# Substitutions in a minibinder against an HxlR-type helix-turn-helix protein

The starting design is a 72-residue helical minibinder that rests its second and third helices against an HTH hxlR-type domain-containing protein from the Terrabacteria group. All structures and binding outcomes here are computed predictions, not measurements.

Target: MPRAKKTAICPLGGAGVGGKWMFWIMYHLLATPRRFSELQRLLPKASRQMLTLQLRQLERMGMIHRQVYVQMPPKVEYSLTMMGHSQEPILRHLEAWNKWYGAQMGQEQDWLTKLGGRWKVWILHHLFRGNKSFGELQQLLTPISNRVLALQLRELEQMGLLHRHVAEQGSPKTQYILTELGQQSQPLCRQLYAWGKWTSEQIGVEFDWPVSHQTP

Starting binder: MSKELREILMKELKKALESGKESEIYKVLVQIGLQLSEKQRKELWAAMDVYAFGPDPNYEKLYERTKEIASQ

The site is formed by two helical stretches of the target, Met82 to His93 and Gln186 to Trp198. The binder's helix 2 spans both, with Tyr26 against the target's Gln191, Ala194, Trp195 and Trp198. From helix 3, Trp45 meets the target's Glu88 and Pro89, while Phe53 lies near Arg190.

Each mutant is compared with the parent, the best design so far. Below, residues numbered 82 or higher always belong to the target, and the rest to the binder.

## S23I/L34G

Q: Ser23 rests against the target's Lys197, and Leu34 against Met82 and Ser86. What happens when they become isoleucine and glycine?

A: The mutant is predicted to bind far worse and has no reliable placement on the target. Isoleucine may crowd a tight spot, while glycine removes a nonpolar contact and tends to destabilize helices.

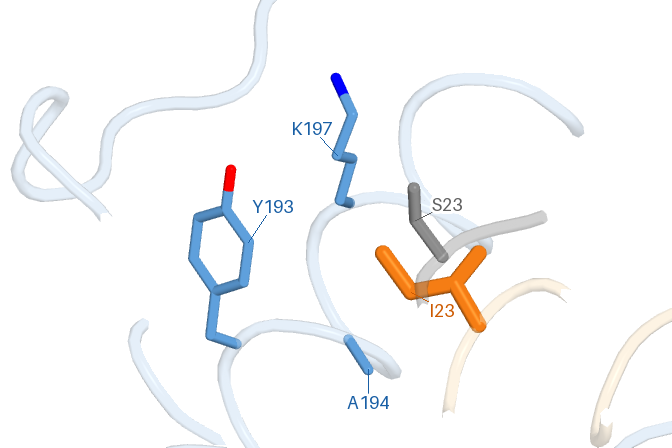
S23I with the target's Tyr193, Ala194 and Lys197; close-ups show the old side chain in gray, the new in orange and target residues in blue. Dashes in these pictures mark polar contacts in a single prediction; some don't hold up in repeat predictions, and the text doesn't count them.

## Q31I/W45L

Q: Gln31 grazes Trp198, while Trp45 hydrogen-bonds to Glu88 and lies against it and Pro89. How do two aliphatic replacements fare?

A: They bring a large predicted loss, and the binding mode becomes uncertain. Leucine cannot donate a side-chain hydrogen bond to Glu88, a plausible cause, though Q31I may contribute.

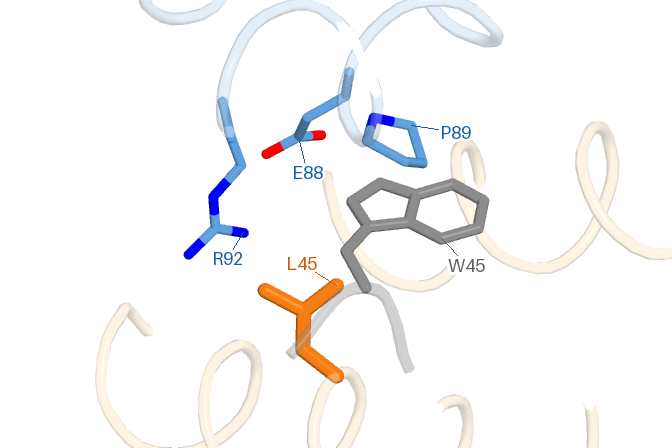
W45L beside the target's Glu88, Pro89 and Arg92.

## E22D/R41E/F53E

Q: Glu22 forms a salt bridge with Arg190, and Arg41 brushes Glu88. Phe53 contacts Arg190, Gln191 and Ala194, and its backbone hydrogen-bonds to Arg190. What if all three positions carry new acidic side chains?

A: This mutant is far inferior by the score, with no trustworthy docked structure. The shorter aspartate may miss Arg190, Glu41 may repel Glu88, and Glu53 puts a charge where a ring sat.

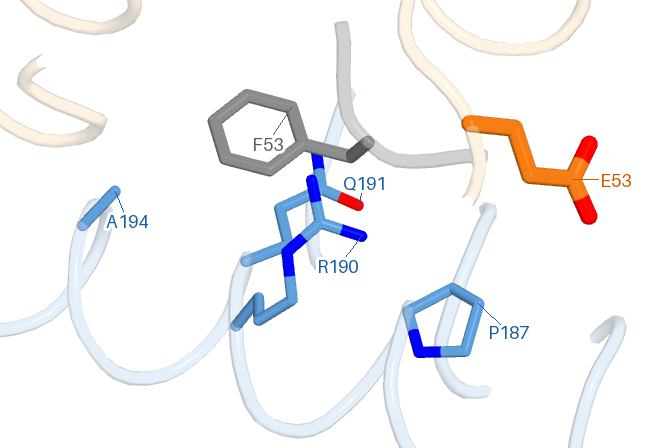
F53E, laid onto the parent's pose, with the target's Pro187, Arg190, Gln191 and Ala194.

## Y26F/R41L/F53M

Q: Tyr26 nestles among Gln191, Ala194, Trp195 and Trp198, Arg41 skims Glu88, and Phe53 covers Arg190, Gln191 and Ala194. What do these three hydrophobic replacements do?

A: A much weaker binder is expected, and no clear pose emerges. Hydrophobicity alone may not replace the tyrosine hydroxyl or the flat ring at 53, but the effects cannot be separated.

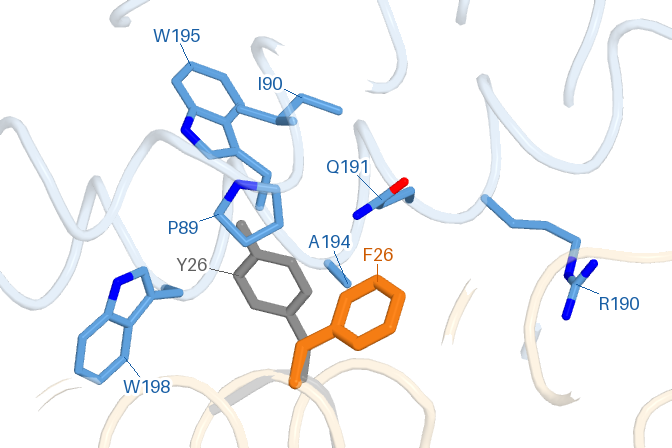
Y26F, overlaid on the parent's pose, with target residues including Gln191, Ala194, Trp195 and Trp198.

## Q31E/L34R/D49Q

Q: Gln31 lightly touches Trp198, Leu34 meets Met82 and Ser86, and Asp49 just reaches His93 and Gln191. What follows from glutamate, arginine and glutamine here?

A: Predicted binding drops sharply, leaving the binder's position unresolved. One suspect is Arg34, which brings a charge to the spot beside the nonpolar Met82.

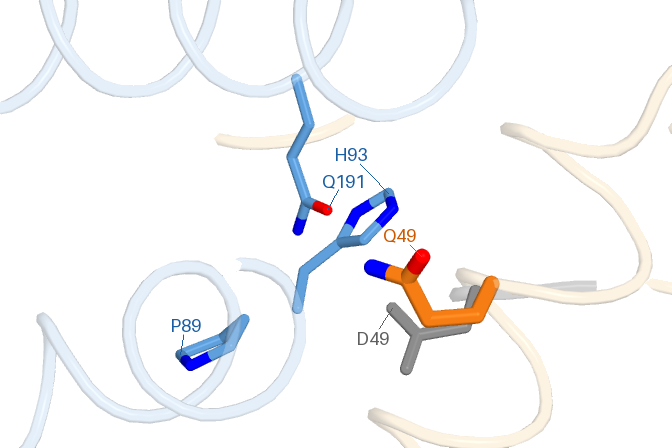
D49Q, placed on the parent's pose, with the target's Pro89, His93 and Gln191.

## K42Y/F53W

Q: Lys42 sits close to the like-charged Arg92, and Phe53 lies on Arg190, Gln191 and Ala194. How do large aromatics fare at both positions?

A: The result is a large predicted loss. Tyr42 lies against Arg92 and hydrogen-bonds to it, and Trp53 adds Pro187 but lacks the backbone bond to Arg190. The binder also shifts, separating Val30 from Trp198 and Leu34 from Met82 and Ser86. The added bulk may buy local contacts at the expense of helix 2.

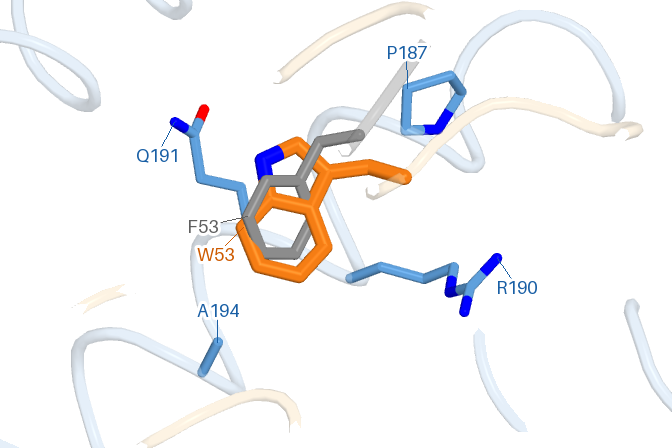
F53W with the target's Pro187, Arg190, Gln191 and Ala194.

## E22Q/Y26W/D49E

Q: Glu22 pairs with Arg190, Tyr26 sits against Gln191, Ala194, Trp195 and Trp198, and Asp49 grazes His93 and Gln191. What comes of swapping each for a chemical relative?

A: By the score, the mutant is far inferior, and its placement is unreliable. Neutral glutamine cannot form the salt bridge, and tryptophan may fit poorly in the tyrosine's space.

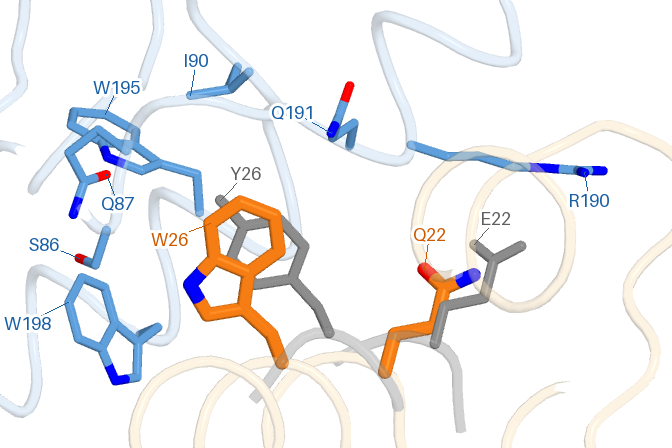
Y26W and E22Q with target residues including Ser86, Arg190, Trp195 and Trp198.

## L13F/P57K

Q: Leu13, in helix 1, has no lasting target contact, and the loop residue Pro57 only skims Arg190. What is the effect of phenylalanine and lysine?

A: The mutant is predicted to bind much worse, without a well-defined complex. The contacts do not explain this, although a disturbed binder fold or repulsion between Lys57 and Arg190 is possible.

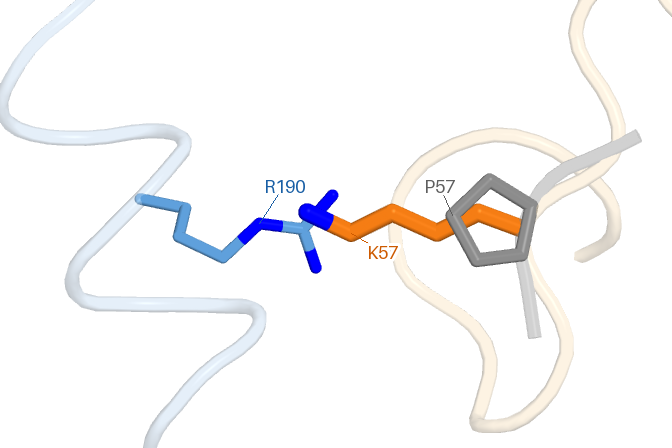
P57K, superimposed on the parent's pose, beside the target's Arg190.

## L34K/F53S

Q: Leu34 touches Met82 and Ser86, while Phe53 touches Arg190, Gln191 and Ala194. What if both become polar?

A: A far weaker binder is expected, with no dependable pose. The substitutions probably strip nonpolar contact from both ends of the interface at once.

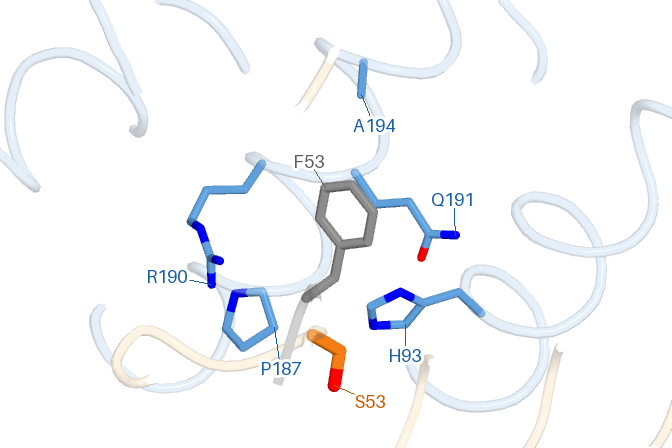
F53S, laid onto the parent's pose, with the target's His93, Pro187, Arg190, Gln191 and Ala194.

## L34F/D49S

Q: Leu34 lies on Met82 and Ser86, and Asp49 sits at the edge of His93 and Gln191. How does a ring at 34 fare alongside a small, neutral residue at 49?

A: This is a predicted gain, and the mutant becomes the parent. Phe34 keeps Met82 and Ser86 and adds His85, while Ser49 lightly touches His93, Pro187 and Gln191. Elsewhere, Ser23 gains contact with Ala194 and Trp198, and Tyr26 hydrogen-bonds to the backbone of Ser86, though Ala52 loses its backbone bond to Arg190. The broader ring may seat helix 2 better, but neither substitution is tested alone.

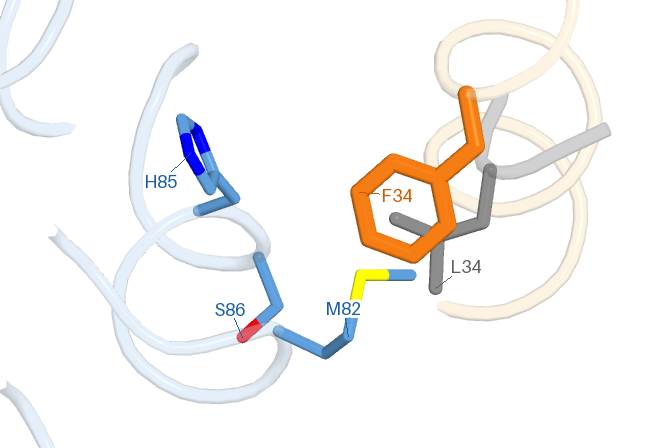
L34F with the target's Met82, His85 and Ser86.

## F34M/F53G

Q: In the new parent, Phe34 covers Met82, His85 and Ser86, and Phe53 covers Pro187, Arg190, Gln191 and Ala194. What happens with methionine and glycine instead?

A: Binding is predicted to be far worse, and the arrangement of the chains is uncertain. Flexible methionine may be a poor stand-in for a ring, and glycine leaves nothing to cover the patch around Arg190.

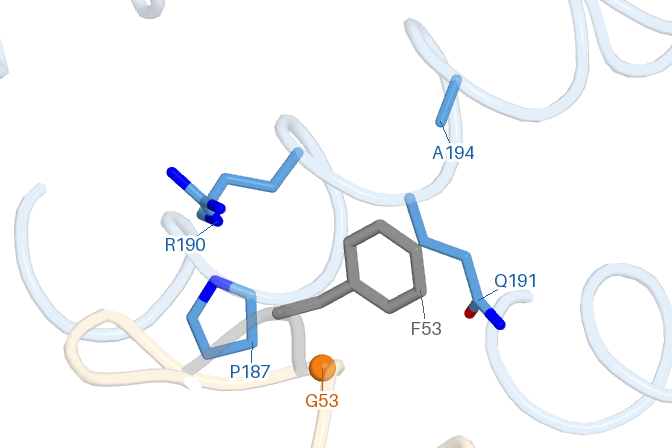
F53G with the target's Pro187, Arg190, Gln191 and Ala194.

## Y26R/V30M

Q: Tyr26 now bonds to the Ser86 backbone and contacts Pro89, Ile90, Gln191, Ala194, Trp195 and Trp198. Val30 meets Ser86 and Pro89. How do longer, flexible side chains fare?

A: The predicted loss is large, and no credible pose is found. Arginine would bring a charge into a mostly nonpolar pocket, and methionine may crowd its rim.

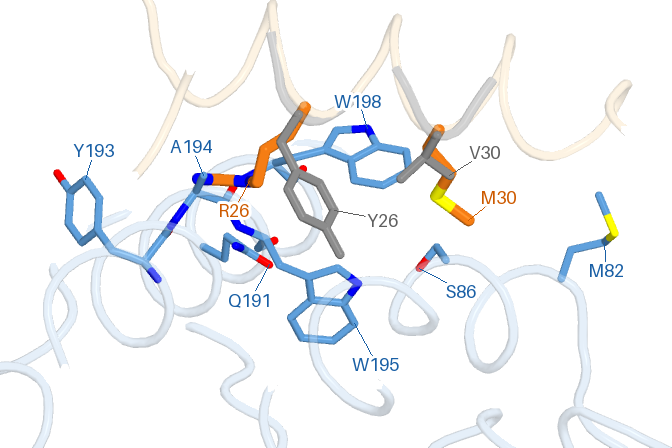
Y26R and V30M, overlaid on the parent's pose, with target residues including Ser86, Gln191, Trp195 and Trp198.

## R6E/S23G

Q: Arg6 makes no consistent target contact, whereas Ser23 sits against Ala194, Lys197 and Trp198. What do a charge reversal and a glycine do?

A: The mutant is inferior by the score. Glu6 also stays clear of the target, and Gly23 only grazes Ala194 and Trp198. Phe53 loses Pro187, while Arg41 no longer lies near the like-charged Arg92. Losing the serine's close fit is the likelier cause, though R6E could act through the fold.

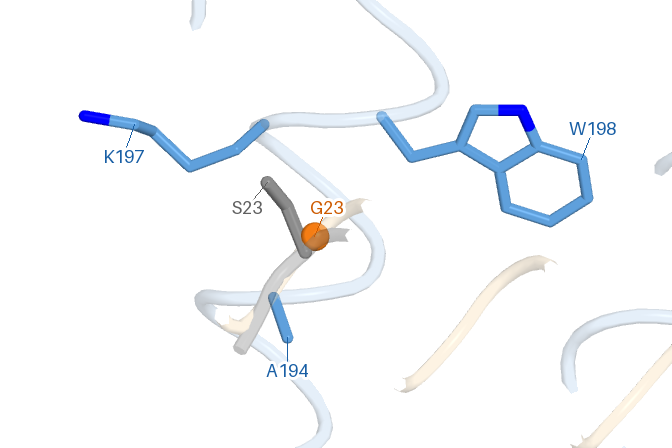
S23G with the target's Ala194, Lys197 and Trp198.

## Y26N/K27M

Q: Tyr26 fills the pocket between the target's helices, and Lys27 lies along Trp198. What results from asparagine and methionine?

A: The mutant is expected to be a much weaker binder and cannot be placed with confidence. Asparagine is probably too short to fill the pocket or reach the Ser86 backbone; the part played by K27M is unknown.

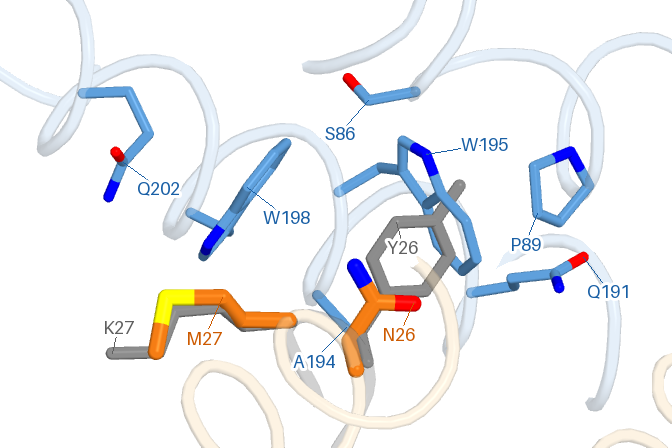
Y26N and K27M with target residues including Ser86, Pro89, Trp195 and Trp198.

## Y26W/S49P

Q: Tyr26 bonds to the Ser86 backbone from its pocket, and Ser49 brushes His93, Pro187 and Gln191. How does tryptophan fare when paired with proline?

A: The pair gives a large predicted loss. Trp26 keeps the pocket contacts but not the hydrogen bond, and Pro49 presses against His93. Val30 loses Pro89, Arg41 loses Glu88, and a salt bridge from Glu38 to Arg92 disappears. The missing hydrogen bond and a proline distorting helix 3 could both contribute.

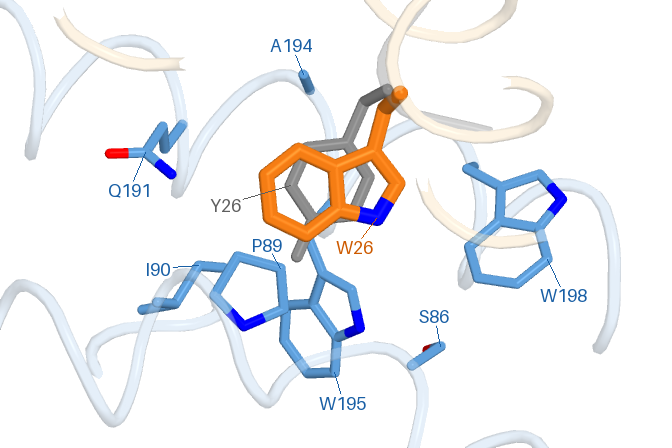
Y26W with the target's Ser86, Pro89, Ile90, Gln191, Ala194, Trp195 and Trp198.

## W45F/A52E

Q: Trp45 hydrogen-bonds to Glu88 and rests on it and Pro89, while Ala52 just reaches Arg190. What do phenylalanine and glutamate do here?

A: The score marks this mutant as far inferior, with its docking left uncertain. Like leucine earlier, phenylalanine has no donor for Glu88, which suggests a ring alone is insufficient. Glu52 may also be responsible.

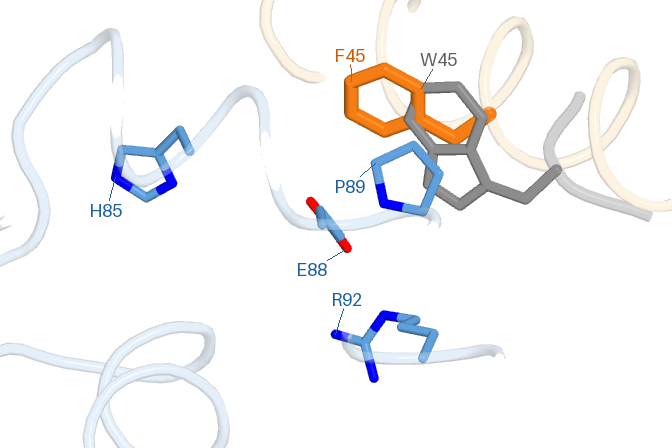
W45F with the target's His85, Glu88, Pro89 and Arg92.

## K21D/K42L/W45Y

Q: The loop residue Lys21 has no persistent target contact, Lys42 lies against the like-charged Arg92, and Trp45 bonds to Glu88 beside Pro89. What happens with aspartate, leucine and tyrosine?

A: The mutant is predicted to bind better and replaces the parent. Tyr45 keeps the hydrogen bond and the contacts with Glu88 and Pro89, and adds Arg92. Leu42 touches Arg92 without the charge repulsion, and Asp21 grazes Lys197. Ser23 gains a hydrogen bond to the Ala194 backbone, while Phe53 loses Ala194. Better charge matching with a preserved donor is a likely explanation, but the credit cannot be divided.

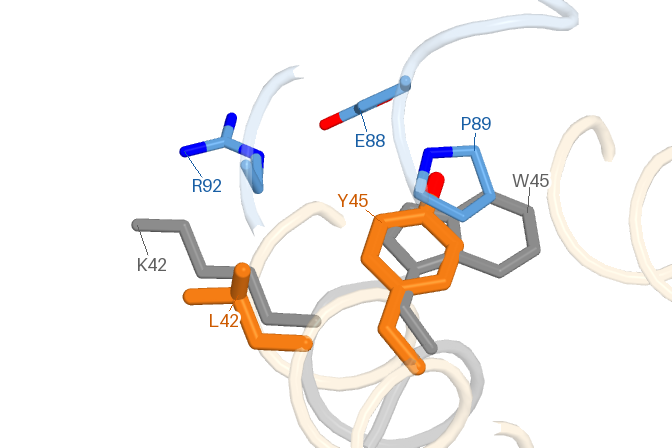
W45Y and K42L with the target's Glu88, Pro89 and Arg92.

## The best design

The best design carries K21D/L34F/K42L/W45Y/D49S. It is far superior to the start by the score, and its interface is predicted with confidence.

Final binder: MSKELREILMKELKKALESGDESEIYKVLVQIGFQLSEKQRLELYAAMSVYAFGPDPNYEKLYERTKEIASQ

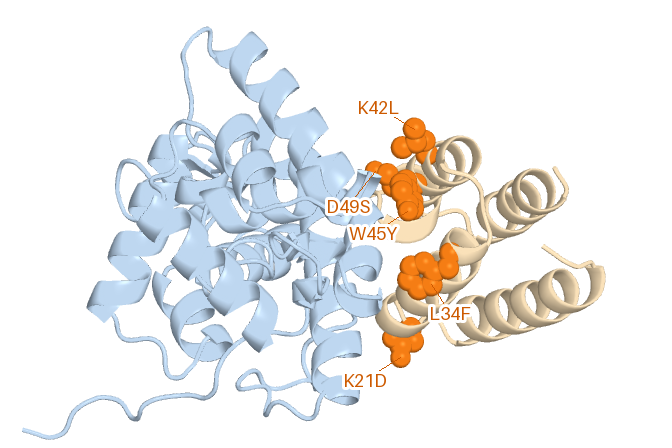
The whole final complex, with the target in pale blue, the binder in pale orange and side chains that differ from the start as orange spheres.

## What this target wants from a binder

Every mutant combines substitutions, so these preferences are inferred from patterns in the predictions.

On helix 2, the predictions favor tyrosine at 26, filling the pocket lined by the target's Pro89, Ile90, Ala194, Trp195 and Trp198 and hydrogen-bonding to the Ser86 backbone. They favor phenylalanine at 34 over Met82, His85 and Ser86, and serine at 23, close to the Ala194 backbone. Glu22 pairs with Arg190, while Lys27 and Val30 cover Trp198.

On helix 3, they favor an aromatic hydrogen-bond donor at 45 for Glu88, leucine at 42 beside Arg92, a small residue such as serine at 49, and phenylalanine at 53 against Pro187, Arg190 and Gln191. Glu38 and Arg41 form salt bridges with Arg92 and Glu88, respectively.

The predictions disfavor mutants that replace Tyr26 or Phe53, even with other aromatics, remove the donor at 45, put a positive charge at 34, or introduce glycine or proline into the interface helices.